# Shaping a minibinder to the surface of a papain-like amidase

The surface this binder covers is built mostly from loops and short helical segments, where valine, isoleucine and aromatic side chains lie among serines, threonines and lysines. It belongs to a permuted papain-like amidase of the YaeF/Yiix C92 family from Fictibacillus. Nothing was measured in the lab: all structures and binding effects here are model predictions.

Target sequence: MKFVKSILVSALLFSMFLAYGPSSAEAAKVKGFDYKPGDVLITKSYSSYKLVGHAGIVLPDGKNVLFTSTSNNKKPYVWSISKWLDHYDTTKVVRHKSTAVAGKAAKNAYDNYWKTGAKYKNSTYKVSTDPTNRKYLYCSEIVWQAYYYGAGVDYQMKMWNQGTSRYIYVRPSIVKPYFYVDTELQKHNGFSTVKKINWN

Starting minibinder, 86 residues: MEEERKIKEVEVKIEVEEDGKKKKFYYKRIGKKSVVQVDGGFDEDLKNFFKNNPYFDFEDFISYVVLQYGFDPDVKIKINMDIKYE

A model of the two together, with the target as the first chain:
Amino acid sequence: MKFVKSILVSALLFSMFLAYGPSSAEAAKVKGFDYKPGDVLITKSYSSYKLVGHAGIVLPDGKNVLFTSTSNNKKPYVWSISKWLDHYDTTKVVRHKSTAVAGKAAKNAYDNYWKTGAKYKNSTYKVSTDPTNRKYLYCSEIVWQAYYYGAGVDYQMKMWNQGTSRYIYVRPSIVKPYFYVDTELQKHNGFSTVKKINWN
Amino acid sequence: MEEERKIKEVEVKIEVEEDGKKKKFYYKRIGKKSVVQVDGGFDEDLKNFFKNNPYFDFEDFISYVVLQYGFDPDVKIKINMDIKYE
Repeated sequence: MKFVKSILVSALLFSMFLAYGPSSAEAAKVKGFDYKPGDVLITKSYSSYKLVGHAGIVLPDGKNVLFTSTSNNKKPYVWSISKWLDHYDTTKVVRHKSTAVAGKAAKNAYDNYWKTGAKYKNSTYKVSTDPTNRKYLYCSEIVWQAYYYGAGVDYQMKMWNQGTSRYIYVRPSIVKPYFYVDTELQKHNGFSTVKKINWN
Repeated sequence: MEEERKIKEVEVKIEVEEDGKKKKFYYKRIGKKSVVQVDGGFDEDLKNFFKNNPYFDFEDFISYVVLQYGFDPDVKIKINMDIKYE
């Protein structure tokens, strides 16, 4: 059940909409790729190198990415996607199968964490074990919350259940960035990788 | 497909250095029992982490610390891990 073919078909259909206006489609791209609202950007570059990764979510304009880290006074911040790509050596772009769901996630991200007066724009960077907690935020948690609160998507992880001696899917306590690039978890949660940049 | 190896015990020591100050994180698991310690401070969230998640393991411990501290380029993280297999 680790097939990405259905998700690739969705990406291809989305690309066909861009053919209506060839010059407009070209103007919307960033470094040759059409990023969409709600796209999840995962990188394994930099200070958390290969251990946990880093995560951000593309905002409604399809040009900017929201994330949080210990930078920017430990508060959420926005880079252009071009800046993200220049700064990090590697990126995977992870997309939800439904453009409507992804759009709601992107809108939630903007409205709650970035726009002027957003309720959680000043939430301090701190890891916690409850991903629904918006008092403290961390990078992959913002992505998780954008989908959870915006569109009801509960991105689940695989966990060993000792009582039944089998793996089950549950809400993560720690939302790890690399959960979003795990192909089994992507398939279970309705996501797929739609672009890889220097990712081997 | 990879053959499952059973971990008998695991010990992880993490040292985080920020602004010349060191903070030490300690995790040890033997079988189903684990201990988490934070040297030099109180971290109630991390202590509650293992109370609320008895099935999580050393990967979750490492992820917690690295997600908390690992994005600051001025922070140094040293991880030492000792795994004993059955």

Each variant was built on the baseline, the best design at that point, and compared with it.

## 1. D45S+Y55Q+L67F

D45S+Y55Q+L67F was predicted to be severely damaging. In the binder, Asp45 of the first helix had touched target Ser128, and loop residue Tyr55 had grazed target Gln162. Leu67, in the second helix, had nestled among the target's Val52, Tyr138 and Pro177. Phenylalanine may have crowded that site, but the variant could not be placed reliably, leaving the cause open.

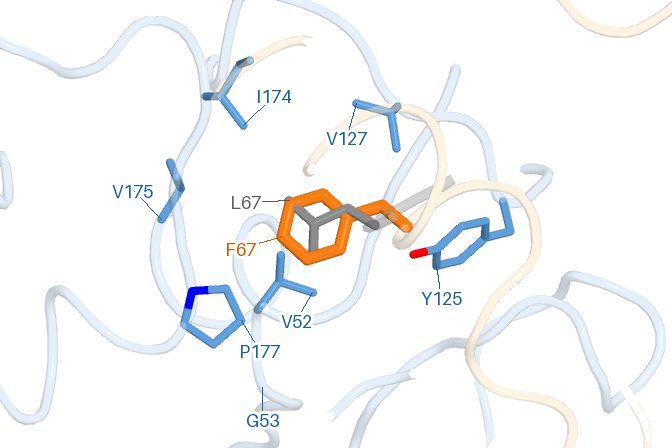
L67F near target Val52, Tyr125 and Pro177, with the old side chain gray, the new one orange and target residues blue. Each close-up shows one of several predicted models, with close polar atoms joined by dashes; a bond that most other predictions lack is treated as absent in the text.

## 2. E59L+Y64V+L67V

Computed binding went down with E59L+Y64V+L67V, all in the second helix. Valine at 64 kept the target's Val127 and Ile174 but no longer reached Thr129, while valine at 67 traded target Pro177 for Val127. Leu59 lost glutamate's faint contact with target Lys176. The shorter valines probably filled this hydrophobic surface less well.

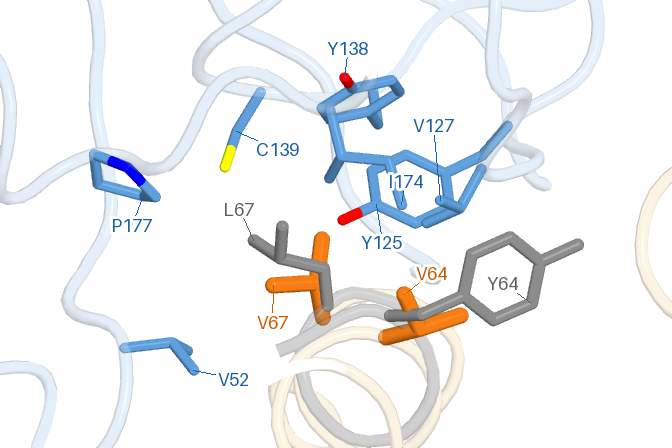
L67V and Y64V beside target Val52, Val127, Tyr138 and Ile174.

## 3. Q68E+I79V

Q68E+I79V gave weaker predicted binding. In the second helix, glutamate preserved Gln68's hydrogen bond to the backbone of target Val127 but lost its packing against Lys126 and Val127. Position 79, on a strand, only skimmed target Leu51 either way. The nearby target lysine offered the new charge no salt bridge.

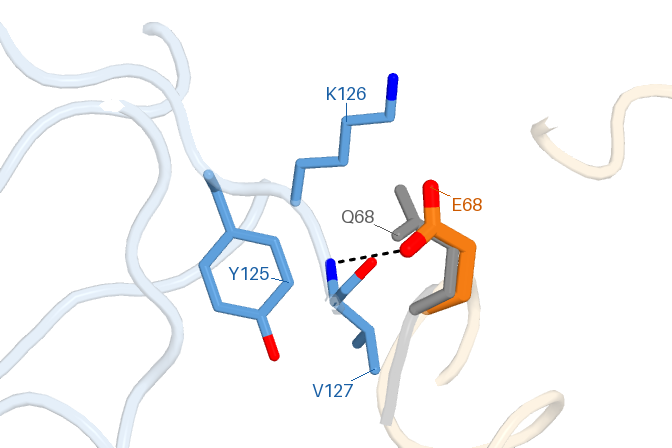
Q68E next to target Tyr125, Lys126 and Val127.

## 4. F49N+N53I

F49N+N53I was predicted to be advantageous and became the baseline. In the first helix, Phe49 had rested against target Thr129 and Ile174; asparagine hydrogen-bonded to Thr129 instead. In the following loop, isoleucine replaced Asn53's hydrogen bond to target Ser173 with packing against Ser173 and Thr129. Threonine has both a hydroxyl and a methyl group, so this polar and nonpolar pair may have suited it, outweighing backbone hydrogen bonds lost at binder Gly70 and Asp72.

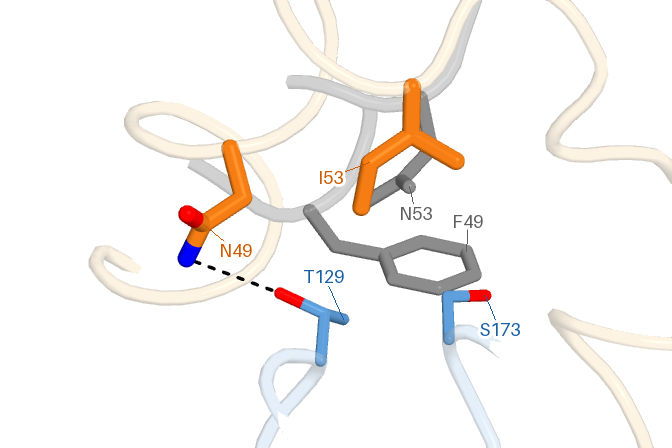
F49N and N53I near target Thr129 and Ser173, with the old binder laid onto the new pose.

## 5. D45M+Y55W+Y64D

With D45M+Y55W+Y64D, computed binding fell sharply, and no dependable complex emerged. Binder Asp45 had been hydrogen-bonding to the backbone of target Thr129, and Tyr55 had leaned on target Met159. Tyr64 had covered the target's Val127, Ser128, Thr129 and Ile174. Putting a small, charged side chain on that partly hydrophobic patch was plausibly costly, though the other substitutions may have contributed.

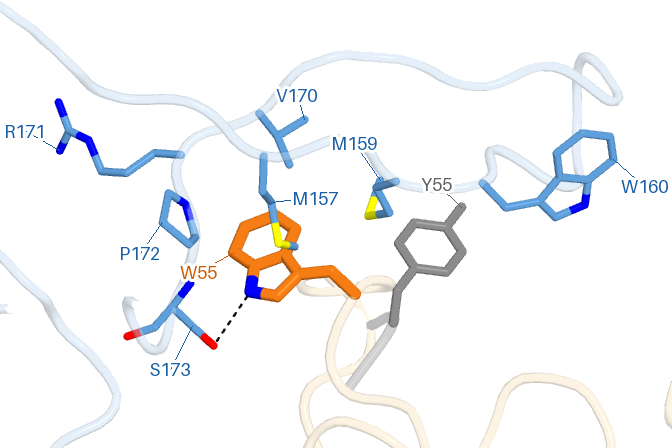
Y55W near target Met157, Met159 and Trp160.

## 6. S63L+L67F+Q68H

Predicted binding was far weaker for S63L+L67F+Q68H, and the binder's position became uncertain. All three substitutions added bulk to the second helix, where Ser63 had met target Lys176, Leu67 had sat against target Val52, and Gln68 had bonded to target Val127. This close-fitting face may have lacked room, although L67F again was not tested alone.

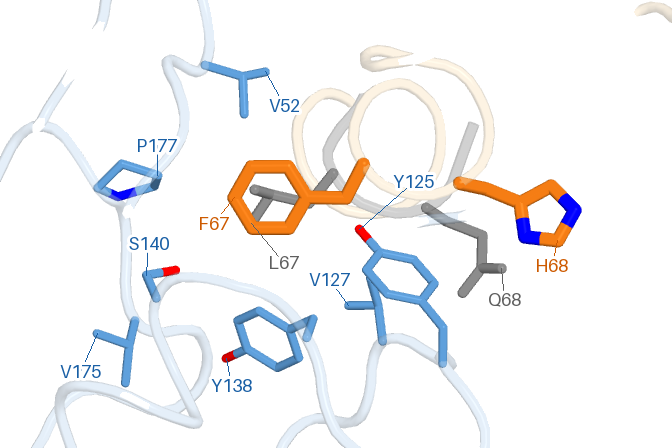
L67F and Q68H near target Val52, Tyr125, Val127 and Pro177.

## 7. I53H+F71T

I53H+F71T was predicted to be damaging. Histidine gave up Ile53's packing and merely brushed target Ser173. In the loop after the second helix, Phe71 had lain against the target's His54, Tyr125 and Cys139; threonine instead touched target Tyr46 and hydrogen-bonded to Thr70. Binder Tyr64 also slipped off target Thr129. The new polar contact apparently did not repay these losses.

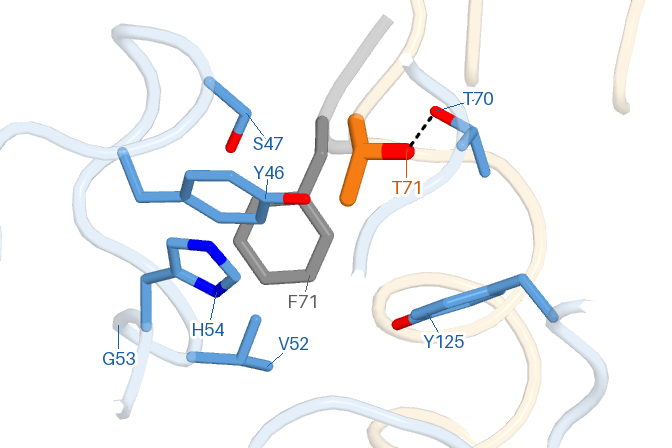
F71T among target Tyr46, His54, Thr70 and Tyr125.

## 8. E3Y+Q68R

Computed binding dropped steeply with E3Y+Q68R. Position 3, near the binder's N-terminus, made no lasting contact before or after. Arginine still touched target Val127 but lost Gln68's hydrogen bond to its backbone. That loss, perhaps with repulsion from target Lys126, is the likelier explanation.

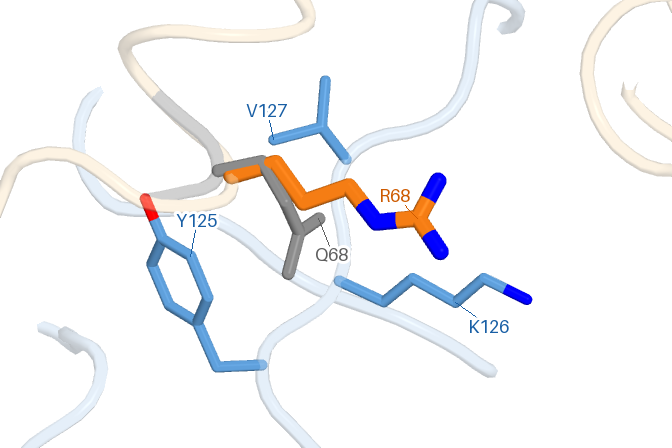
Q68R beside target Tyr125, Lys126 and Val127.

## 9. F56L+S63A+F71G

F56L+S63A+F71G was predicted to be tolerated, and the baseline stayed. In the loop between the helices, leucine settled against target Thr129 and Ser173, which Phe56 had only grazed. Ala63 kept serine's contact with target Lys176. Gly71 surrendered the ring's packing, and binder Ile53 and Tyr64 left target Thr129, so gains and losses may have cancelled.

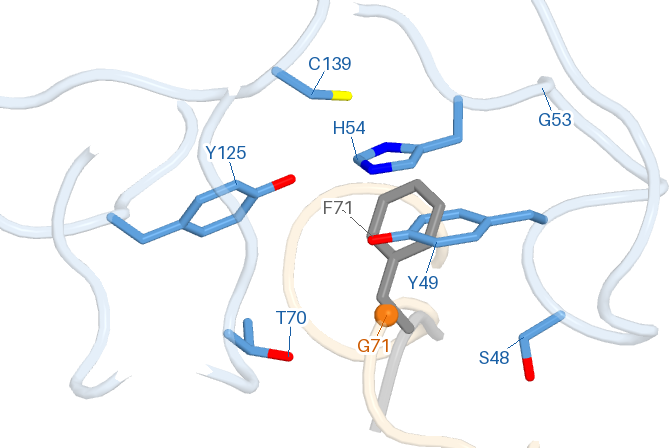
F71G near target Tyr49, His54, Thr70 and Tyr125.

## 10. L67A+Q68T

L67A+Q68T made predicted binding much weaker, with no trustworthy placement on the target. Alanine removed most of the side chain that had met the target's Val52, Tyr138 and Pro177. Threonine was probably too short to reproduce Gln68's hydrogen bond to target Val127. Either could have loosened the second helix.

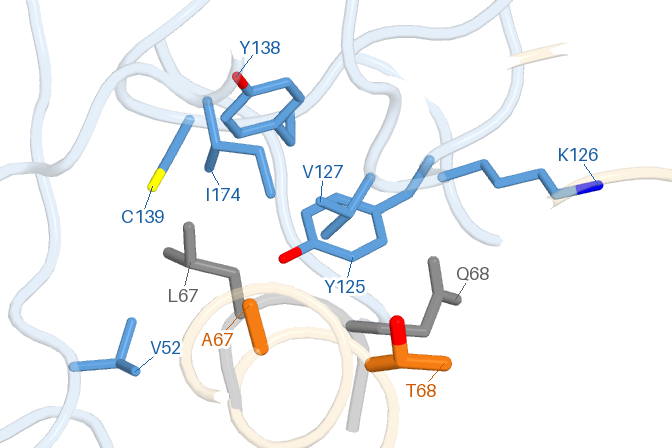
L67A and Q68T near target Val52, Val127 and Tyr138.

## 11. F56L+E59S+F71G

Computed binding went up with F56L+E59S+F71G, which was carried forward. Leu56 again met target Thr129 and Ser173, and Ser59 hydrogen-bonded to target Lys176, which glutamate had hardly reached. Flexible Gly71 made little contact itself but may have let binder Gly70 form its new backbone hydrogen bonds to target Ser47 and Tyr49. Binder Asp43 gained a salt bridge to target Lys126, while Ile53 and Tyr64 lost some packing. This design differed from variant 9 only at positions 59 and 63, which suggests that serine at one or both mattered.

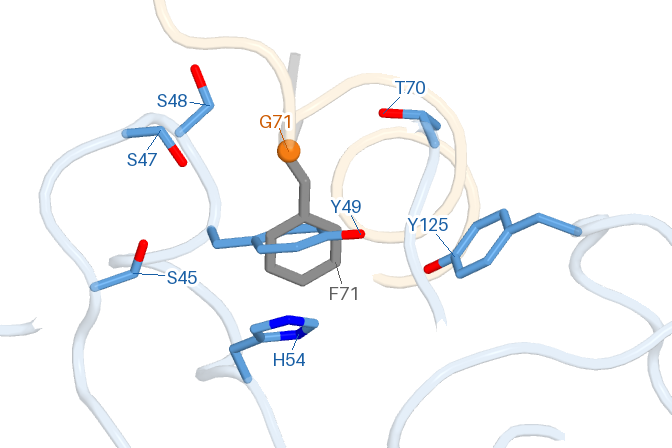
F71G near target Ser47, Tyr49 and Thr70.

## 12. L46D+D60S

Predicted binding was essentially unchanged by L46D+D60S, so neither was kept. In the first helix, aspartate exchanged Leu46's contact with target Thr129 for a salt bridge to target Lys126. In the second, serine gave up Asp60's salt bridge to target Lys176. One charge pair may simply have offset the other.

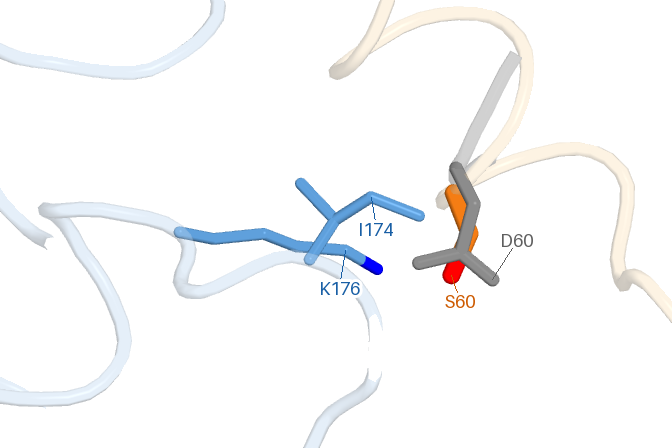
D60S beside target Ile174 and Lys176.

## 13. K24Y+D43E+D60S

K24Y+D43E+D60S lowered computed binding. Strand position 24 stayed clear of the target. Glutamate at loop position 43 kept the charge yet lost Asp43's salt bridge to target Lys126, suggesting that side-chain length mattered. Ser60 again gave up the bridge to target Lys176, this time with no new charge pair to compensate.

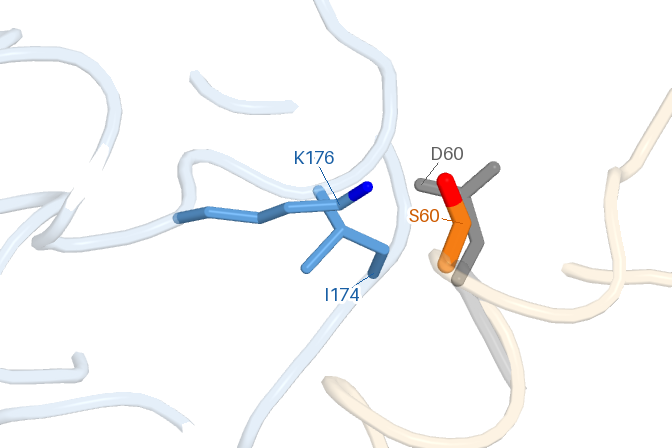
D60S near target Ile174 and Lys176.

## 14. Q68A+D72H

For Q68A+D72H, predicted binding was weaker. Alanine could not make Gln68's hydrogen bond to target Val127, and binder Gly70 lost its backbone bond to target Tyr49. Histidine at loop position 72 lay closer against target Thr70 than aspartate had, but that seemingly fell short of replacing them.

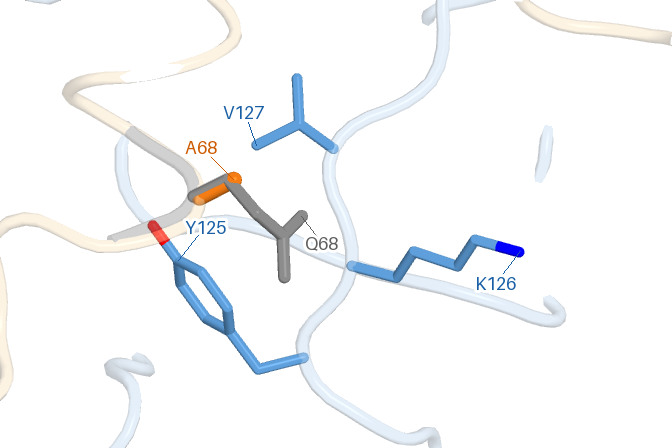
Q68A next to target Tyr125, Lys126 and Val127.

## 15. E4Y+D60Y+I77T

E4Y+D60Y+I77T was predicted to be highly damaging. Tyr60 touched the target's Met157, Ile174 and Lys176 but could not form aspartate's salt bridge, and binder Asp43 lost its bridge too. On a strand, threonine abandoned Ile77's contact with target Ser48, while Tyr4, near the N-terminus, only brushed target Trp160. Added aromatic surface appeared a poor substitute for paired charges.

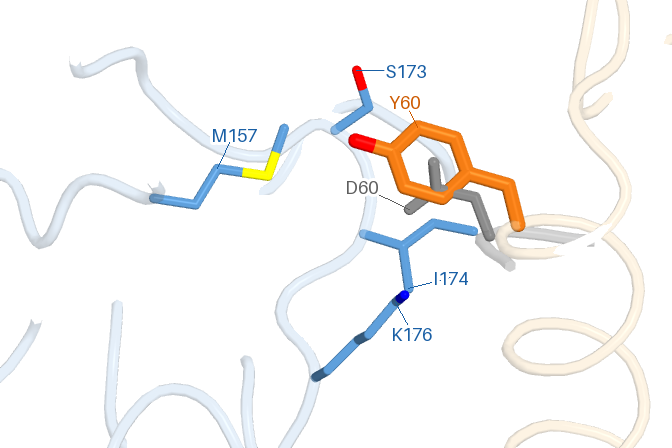
D60Y among target Met157, Ile174 and Lys176.

## 16. I7M+D45E+S63A

Computed binding held level with I7M+D45E+S63A, leaving the baseline in place. Binder positions 7 and 45 had no persistent target contact before or after, although Gly70 lost its bond to target Tyr49. Ala63 again touched target Lys176 as serine had, suggesting that its hydroxyl was dispensable.

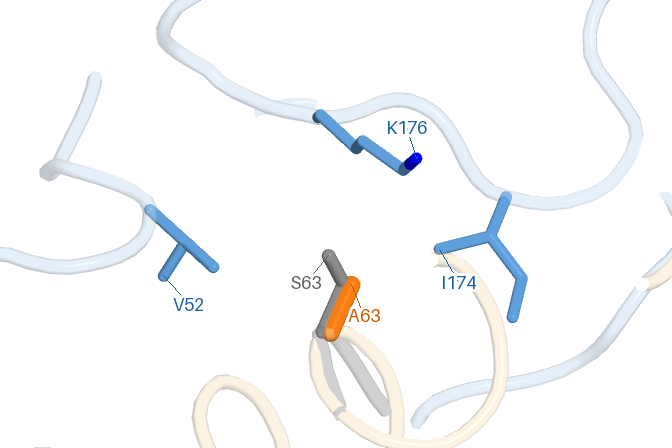
S63A near target Val52, Ile174 and Lys176.

## 17. M1Q+E2V+L46D

M1Q+E2V+L46D gave stronger predicted binding and became the baseline. The N-terminal positions stayed away from the target. Where Leu46 had only leaned on target Thr129, aspartate hydrogen-bonded to both its backbone and side chain and also touched Ser128. Binder Tyr64 regained contact with those residues and bonded to the backbone of target Val127. Asp46, now with Asp60 intact unlike in variant 12, was the likeliest contributor, though it was never tested alone.

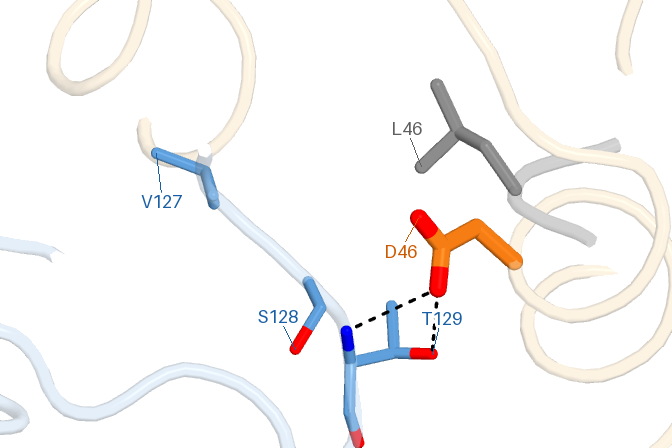
L46D beside target Val127, Ser128 and Thr129.

## The resulting design

Variant 17 was the best overall, with a confidently modelled interface and much stronger predicted binding than the start. It carried M1Q+E2V+L46D+F49N+N53I+F56L+E59S+F71G.

Final sequence: QVEERKIKEVEVKIEVEEDGKKKKFYYKRIGKKSVVQVDGGFDEDDKNNFKNIPYLDFSDFISYVVLQYGGDPDVKIKINMDIKYE

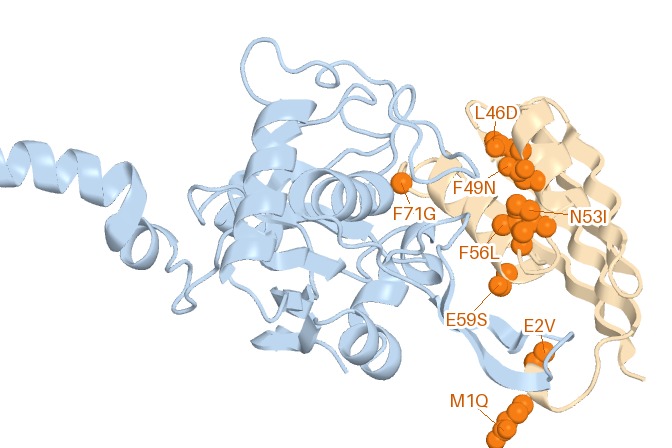
The final complex, with the target pale blue, the binder pale orange and side chains that differ from the start as orange spheres.

## What this target wants

The predictions favor a closely fitted second helix on the binder: leucine at 67 against target Val52, Tyr138 and Pro177, with Val66 alongside; tyrosine at 64 across target Val127 and Ile174; and glutamine at 68 bonding to the backbone of target Val127. Every variant that altered 64, 67 or 68 had weaker predicted binding, though always with other substitutions present.

Around this core, they favor short polar side chains: binder Asp46 and Asn49 at target Thr129, Asp43 at target Lys126, and Ser59 and Asp60 at target Lys176. In the binder's loops, Tyr55 against target Met157 and Met159, Leu56 against target Ser173, and glycine at 71 suited the modelled fit.

The predictions argue against resizing Leu67, shrinking Tyr64, charging or shortening Gln68, enlarging position 63 beyond serine or alanine, and giving up a lysine salt bridge without a replacement.